# Side-chain substitutions in a minibinder against a bifunctional NMN adenylyltransferase/Nudix hydrolase

The target was a bifunctional NMN adenylyltransferase/Nudix hydrolase from Hyphomicrobiales.

Target sequence: MSRFYPDAPRVGVSVLCLKDNKALMIKRGKEPYLGHWSLPGGLVELGETLKQAAARELLEETGVQAALGEPVETFDSIDRDEHGKVVTHFILTVFRGSYLSGSALAGDDAADVAWVHTDDLENRPTTPGTPERIRRLMLV

Starting binder sequence: DRARRERAIRQVRKLLEKRRKELAGDEKGQRVVNYFQSKFNKMIAENASAFDFEFLLSQVKGVPDELR

Here is the predicted structure of the unmutated complex.
Amino acid sequence: MSRFYPDAPRVGVSVLCLKDNKALMIKRGKEPYLGHWSLPGGLVELGETLKQAAARELLEETGVQAALGEPVETFDSIDRDEHGKVVTHFILTVFRGSYLSGSALAGDDAADVAWVHTDDLENRPTTPGTPERIRRLMLV
Amino acid sequence: DRARRERAIRQVRKLLEKRRKELAGDEKGQRVVNYFQSKFNKMIAENASAFDFEFLLSQVKGVPDELR
């Protein structure tokens, strides 16, 4: 199903995986925002729970496993054209997790992976709002 | 800054023209190009930032793959 003018909302997940005062981030390997850093994540596949999708995407993109808690945020992302028709529609859920195992290594569509100290989040280009989101959600 | 903003605007305008030609005959593709063209025009009128135009550019770059 294309991202554009979809027949249904697309459901996505991401993971704020924490180890001490560092958040696990990936460098995007494809457009949009090629070369920008964000949280690991992706679309939920048919038959997965949200938590299953989050764990899978984390492992696929970074090689890391984490103890995932309950969702810490769910929000809508809806764009409409000038005629009021929905162009894109995402329902996005963020999990917070504590590092368990794995040496972070970029996989799947990720170009790079890094543990980023939460004081240093602005030292690299990120997707919009990512540093604020990380800082806010690490405290819930 | 102003120079960064103007550069991003030129890049978006040029890429939208390219996408319109590449997707000629693709009905959904043309709807998507029209959507981004309208968004671009609105952002010009509202004096949007360099960052906003750079974000738009990245979205327009992704259109061919996102249509598959």
């Amino acid at each position: 199903m294309s991202r554009f003018y979809p027949d249904a909302p697309r459901v996505g997940v991401s993971v704020l995986c924490l180890k001490d005062n560092k958040a696990l981030m990936i460098k995007r390997g494809k457009e949009p925002y090629l070369g920008h850093w964000s949280l690991p994540g992706g679309l939920v596949e048919l038959g997965e729970t949200l938590k299953q999708a989050a764990a899978r995407e984390l492992l696929e993109e970074t090689g890391v496993q984490a103890a995932l808690g309950e969702p810490v945020e769910t929000f809508d992302s809806i764009d409409r054209d000038e005629h009021g028709k929905v162009v894109t529609h995402f329902i996005l859920t963020v999990f917070r997790g504590s590092y368990l195992s794995g040496s972070a290594l970029a996989g799947d569509d990720a170009a790079d992976v890094a543990w980023v100290h939460t004081d240093d989040l602005e030292n690299r280009p990120t997707t919009p709002g990512t540093p604020e989101r990380i800082r806010r959600l690490m405290l819930v | 800054d102003r120079a960064r903003r103007e550069r991003a605007i030129r890049q978006v305008r040029k890429l939208l023209e390219k996408r319109r030609k590449e997707l000629a005959g693709d009905e959904k593709g043309q709807r998507v190009v029209n959507y981004f063209q309208s968004k671009f025009n609105k952002m010009i009128a509202e004096n949007a930032s360099a960052f906003d135009f750079e974000f738009l550019l990245s979205q327009v770059k992704g259109v061919p793959d996102e249509l598959r």

All structures and effects on binding were predicted computationally rather than measured.

## Helix 2 and the target's N-terminal segment

In the first trial, F36L lowered predicted affinity relative to the starting design. Phe36, on the binder's second helix, had packed against target Phe4, and the variant could not be placed reliably on the target. The smaller leucine may have been a poor replacement for contact between aromatic rings.

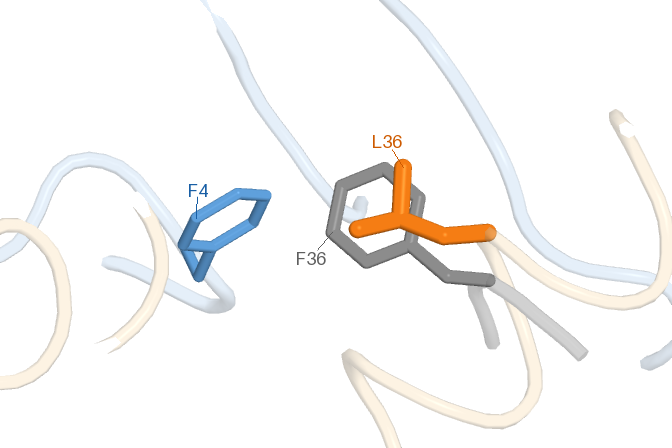
F36L beside target Phe4, with the old side chain in gray, the new one in orange and the target in blue. Throughout, dashed lines are the polar contacts of just the one model drawn; a bond that most other predictions lack is treated as absent in the text.

R31I+Y35T+E66T was computed to be unfavorable and left the binding mode uncertain. In the binder, Arg31 had lain against target Tyr5, Tyr35 against target Asp81 and Val87, and Glu66, on helix 3, against target Ser2, Arg3 and Phe4. All three replacements were shorter and β-branched, which tends to suit helices poorly, but their effects could not be separated.

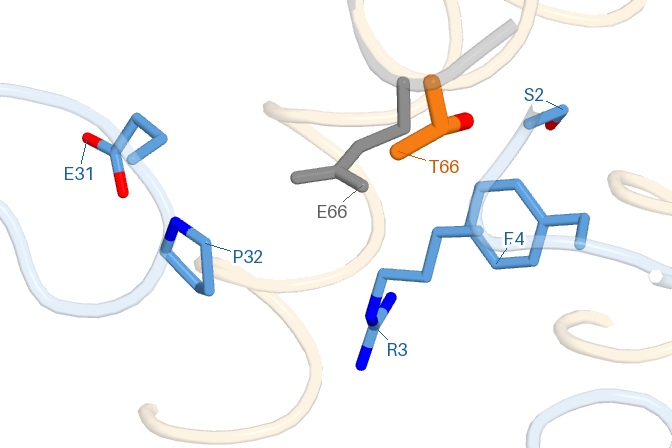
E66T, laid onto the earlier design's pose, with target Ser2, Arg3, Phe4, Glu31 and Pro32.

Predicted binding was essentially unchanged by Y35F+F36Y. Binder Phe35 kept the contacts with target Asp81 and Val87 and added Asp79 and Arg80. Binder Tyr36 still met target Phe4, although binder Val63 no longer did. Both positions remained aromatic, and the starting design stayed the current lead.

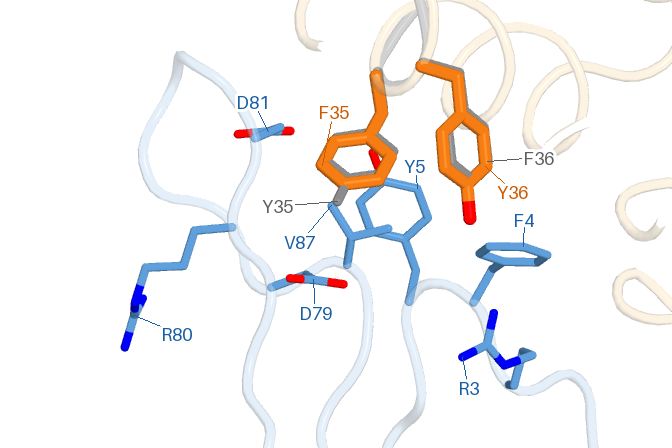
Y35F+F36Y with target Arg3, Phe4, Tyr5, Asp79, Arg80, Asp81 and Val87.

R31M increased predicted affinity and gave a new lead. Binder Arg31 had packed on target Tyr5 while holding its positive charge close to target Lys85. Methionine packed against both, so the gain probably came from removing the repulsion while keeping a long, flexible side chain.

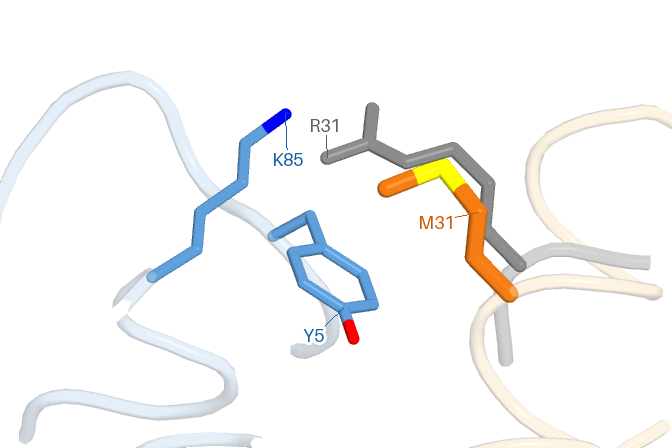
R31M with target Tyr5 and Lys85.

With M31N, predicted binding was weaker and no dependable pose emerged. Removing the charge was apparently not enough, since asparagine is also neutral. It was probably too short and polar to reproduce the methionine's packing against target Tyr5 and Lys85.

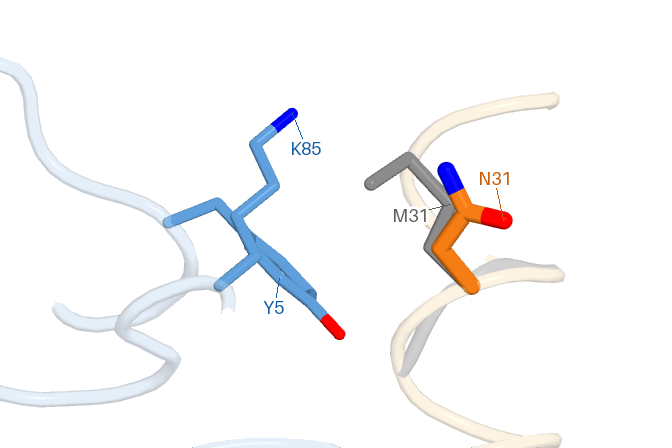
M31N, laid onto the earlier design's pose, with target Tyr5 and Lys85.

## The surfaces around target Asp79 and Tyr33

Y35H+F55Y raised predicted affinity substantially, and both substitutions were carried forward. Binder His35 did what Tyr35 had done in the current lead, hydrogen bonding to target Asp79 and packing on Asp81 and Val87. On helix 3, Tyr55 retained the phenylalanine's contacts with target Tyr33 and Pro128, and its hydroxyl allowed a new hydrogen bond to the backbone of target Thr126.

Elsewhere, binder Lys39 gained a salt bridge to target Asp79, and binder Glu66 a main-chain hydrogen bond to target Arg3. These added polar links plausibly explained the gain, but neither substitution was tested alone.

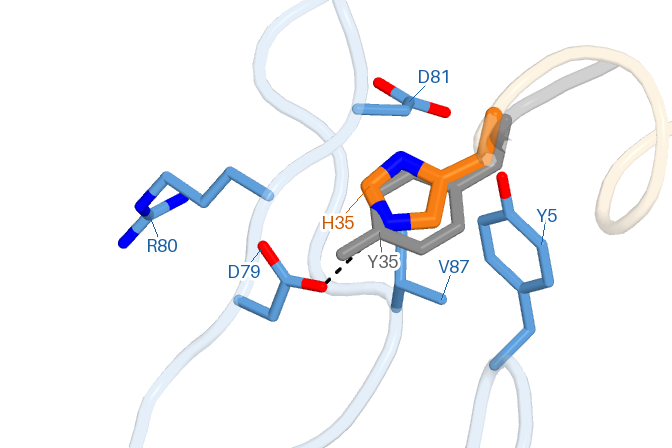
Y35H with target Tyr5, Asp79, Arg80, Asp81 and Val87.

Predicted affinity fell sharply with M31F, and the arrangement of the complex became uncertain. Although hydrophobic, a rigid ring may have been unable to fit against target Tyr5 and Lys85 as the pliable methionine had.

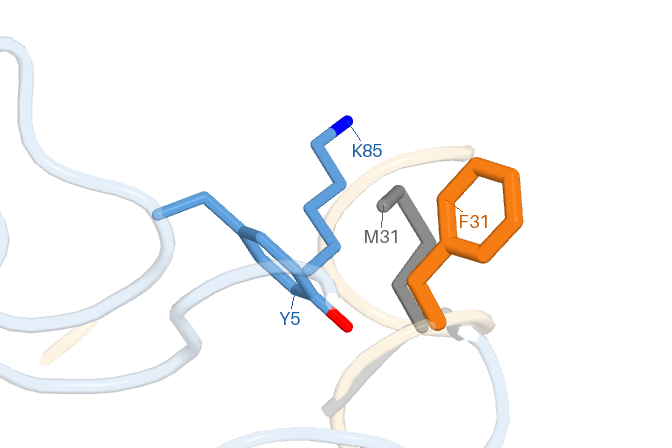
M31F with target Tyr5 and Lys85.

H35M+E66N was computed to be strongly unfavorable, again without a trustworthy pose. Methionine lacked the ring and polar nitrogens with which binder His35 had engaged target Asp79. Asparagine lacked the reach and charge of binder Glu66, which in the current lead touched target Pro32 and formed a salt bridge with Arg3. Either change could have been responsible.

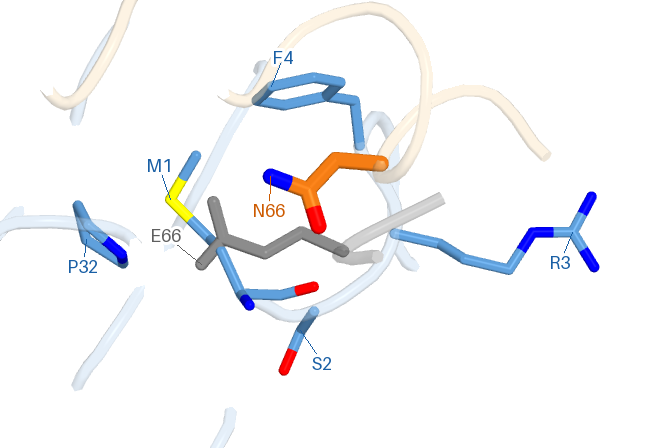
E66N with target Met1, Ser2, Arg3, Phe4 and Pro32.

Predicted binding was reduced by Y55Q+K61R+E66L, all on helix 3. Binder Gln55 still touched target Tyr33 and Pro128 but lost the hydrogen bond to Thr126, while binder Arg61 lay against target Glu31 as the lysine had. Binder Leu66 preserved the glutamate's packing and backbone hydrogen bonds but could not form the salt bridge to target Arg3. The two lost polar links were plausible causes.

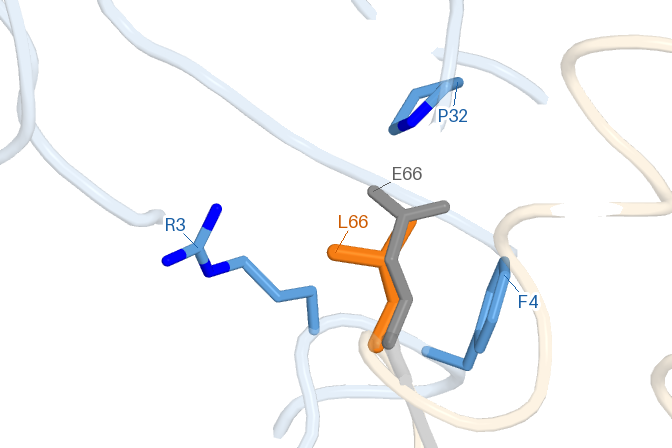
E66L with target Arg3, Phe4 and Pro32.

For Y55Q+E66L, predicted affinity was much lower than that of the current lead, and no clear binding mode was found. The pair again removed the groups that had bonded to target Thr126 and the Arg3 side chain. Comparison with the preceding trial suggested that K61R had softened the loss, although its contacts did not show how.

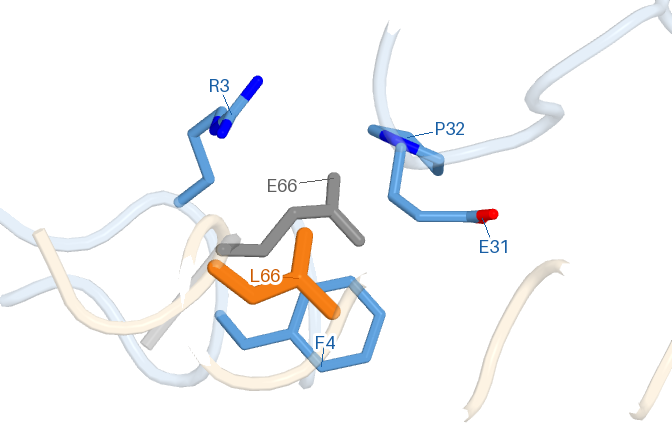
E66L with target Arg3, Phe4, Glu31 and Pro32.

F36Y+Y55Q+G62A also decreased predicted affinity. Binder Tyr36 stayed on target Phe4, and binder Ala62 packed against target Glu31 and Pro32, which the glycine had only grazed. However, binder Glu66 lost contact with target Pro32, and Gln55 again missed the bond to target Thr126. Every variant containing Y55Q had fared poorly, which suggested that the tyrosine mattered, though it was never replaced alone.

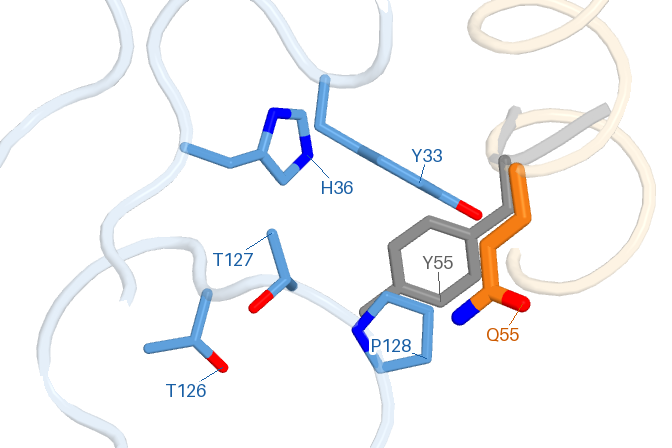
Y55Q with target Tyr33, His36, Thr126, Thr127 and Pro128.

## Polar positions on helix 2

K39R weakened predicted binding. Both lysine and arginine at this binder position formed a salt bridge with target Asp79, so the contacts did not explain the difference.

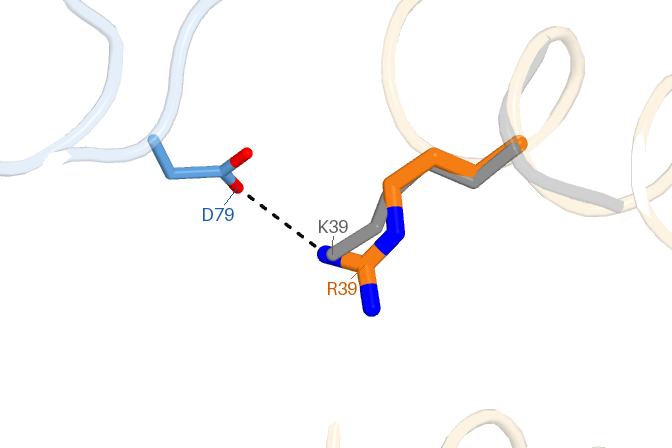
K39R with target Asp79.

N34K was likewise computed to be unfavorable. Neither side chain at binder position 34 made a persistent contact with the target, leaving any effect of the added charge indirect and unexplained.

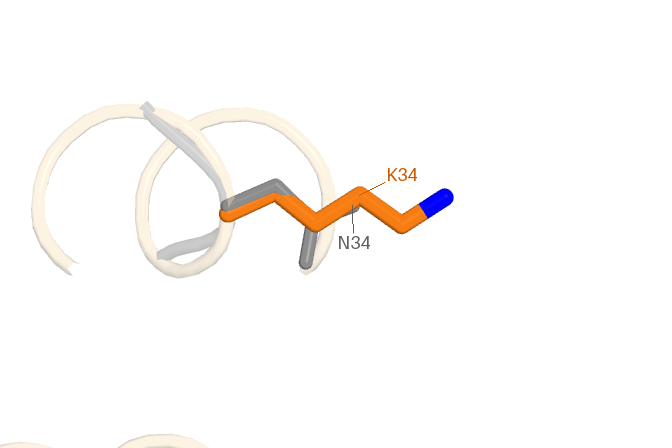
N34K, with no target residue close enough to be drawn.

## Helix 3 and the target loop from Glu31 to Tyr33

Predicted binding was improved by F51Q+L57V+G62A, which became the current lead. Binder positions 51 and 57 had no stable target contact immediately before or after the change, whereas the Ala62 methyl group packed against target Glu31 and Pro32. Binder Tyr55 gained contact with target Thr127, and binder Gln59 a hydrogen bond to target Tyr33. Contacts from binder Met31 to target Lys85 and from binder Glu66 to target Pro32 were lost.

Alanine, which favors helices more than glycine does, may have helped seat helix 3 against the loop. It was never isolated, however, and had earlier appeared in an unfavorable combination.

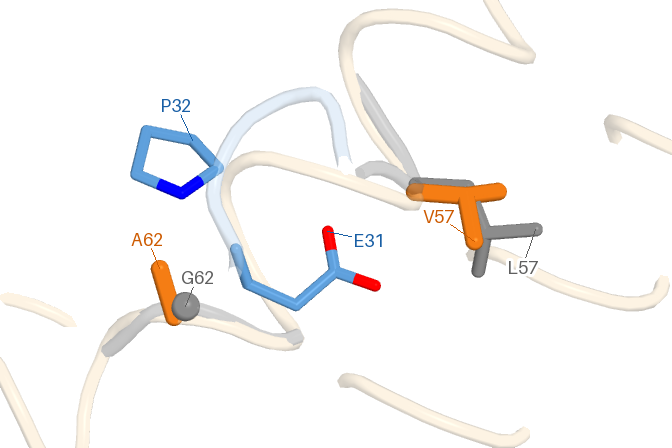
G62A and L57V with target Glu31 and Pro32.

S38N+E66L left predicted affinity about the same and was not retained. On helix 2, Asn38 hydrogen bonded to target Glu82, which the serine had scarcely reached. Binder Leu66 gave up the salt bridge to target Arg3 but kept the packing and backbone bonds. The changes may have offset each other, or both may have mattered little.

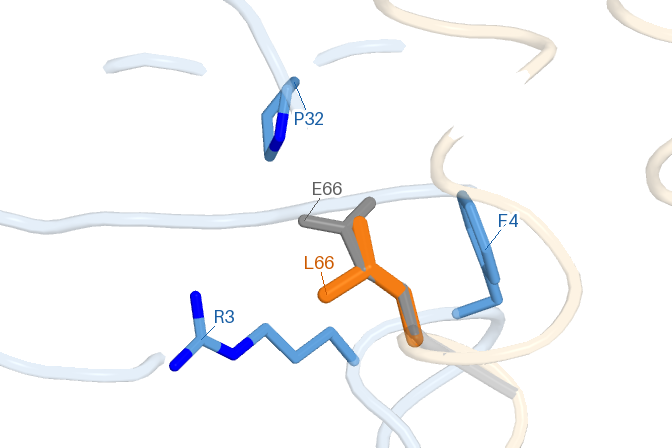
E66L with target Arg3, Phe4 and Pro32.

With K61Y, predicted affinity was lower. Binder Tyr61 packed against target Glu31 just as the lysine had. A positive charge probably suited this acidic neighbor better, even without a salt bridge.

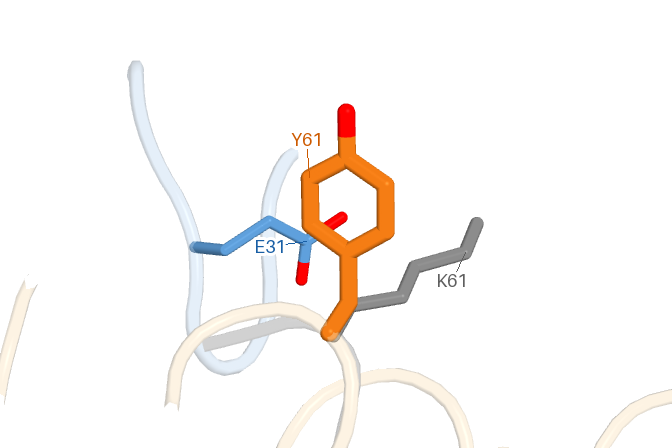
K61Y with target Glu31.

Q59M+E66L resulted in weaker predicted binding. Binder Gln59 had packed on and hydrogen bonded to target Tyr33, whereas methionine lay against target Pro32, as binder Ser58 now did too. Binder Tyr55 lost its contacts with target Thr126, Thr127 and Pro128, and Leu66 again lacked the salt bridge to target Arg3. Since E66L had been tolerated alongside S38N, Q59M was the likelier cause, perhaps through a shift of helix 3.

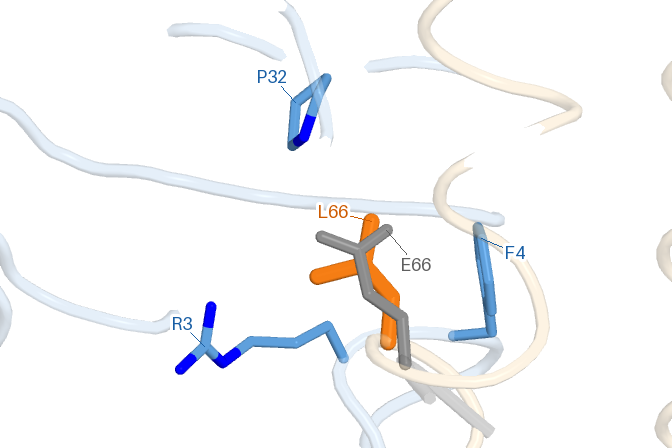
E66L with target Arg3, Phe4 and Pro32.

F36Y+E66L made no appreciable difference to predicted binding and was not adopted. Binder Tyr36 maintained the packing on target Phe4, and binder Leu66 kept its contacts with target Ser2, Arg3 and Phe4, apart from the salt bridge. That bridge therefore appeared dispensable in this background.

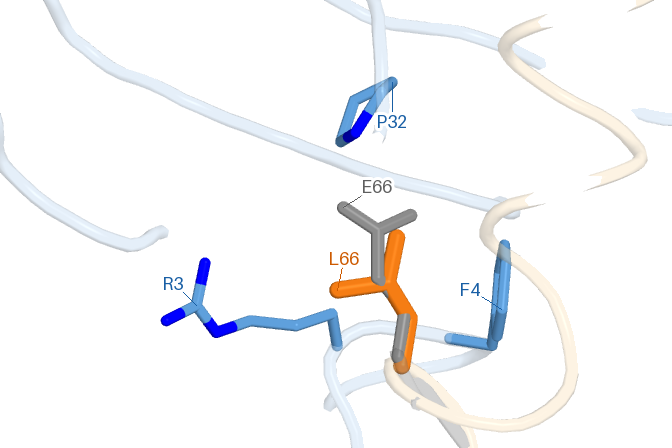
E66L with target Arg3, Phe4 and Pro32.

## The interface as a whole

The best design carried R31M+Y35H+F51Q+F55Y+L57V+G62A. Its predicted binding was far stronger than that of the starting design, and its interface was modelled with confidence.

Final binder sequence: DRARRERAIRQVRKLLEKRRKELAGDEKGQMVVNHFQSKFNKMIAENASAQDFEYLVSQVKAVPDELR

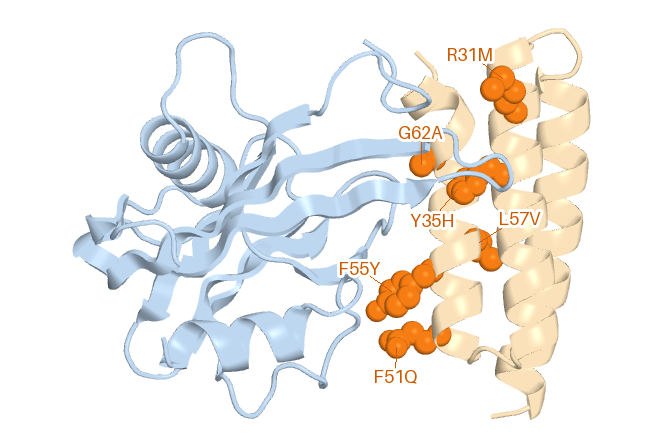
The final complex, with the target in pale blue, the binder in pale orange and side chains that differ from the start as orange spheres.

The predictions favored nonpolar packing around target Phe4 and Tyr5, supplied by binder Met31, Val32, Phe36, Val63 and Leu67, with Lys28 and Glu66 bonding to the nearby target backbone. Binder position 36 appeared to need an aromatic ring, and position 31 a long, flexible, uncharged side chain. Position 66 seemed to accept glutamate or leucine. At target Asp79, the preferred design offered a hydrogen-bonding ring, His35, together with Lys39.

Along helix 3, the predictions favored Tyr55 reaching the backbone of target Thr126, a polar Gln59 and Ser58 at target Tyr33, a positive residue at 61 beside target Glu31, and a small Ala62 against target Pro32. Support for positions 35, 55, 59 and 62 came only from combined substitutions, and position 58 was never varied.

The binder residues computed to be best avoided were arginine, asparagine or phenylalanine at 31, lysine at 34, leucine at 36, arginine at 39 and tyrosine at 61, and, less certainly, glutamine at 55 and methionine at 59.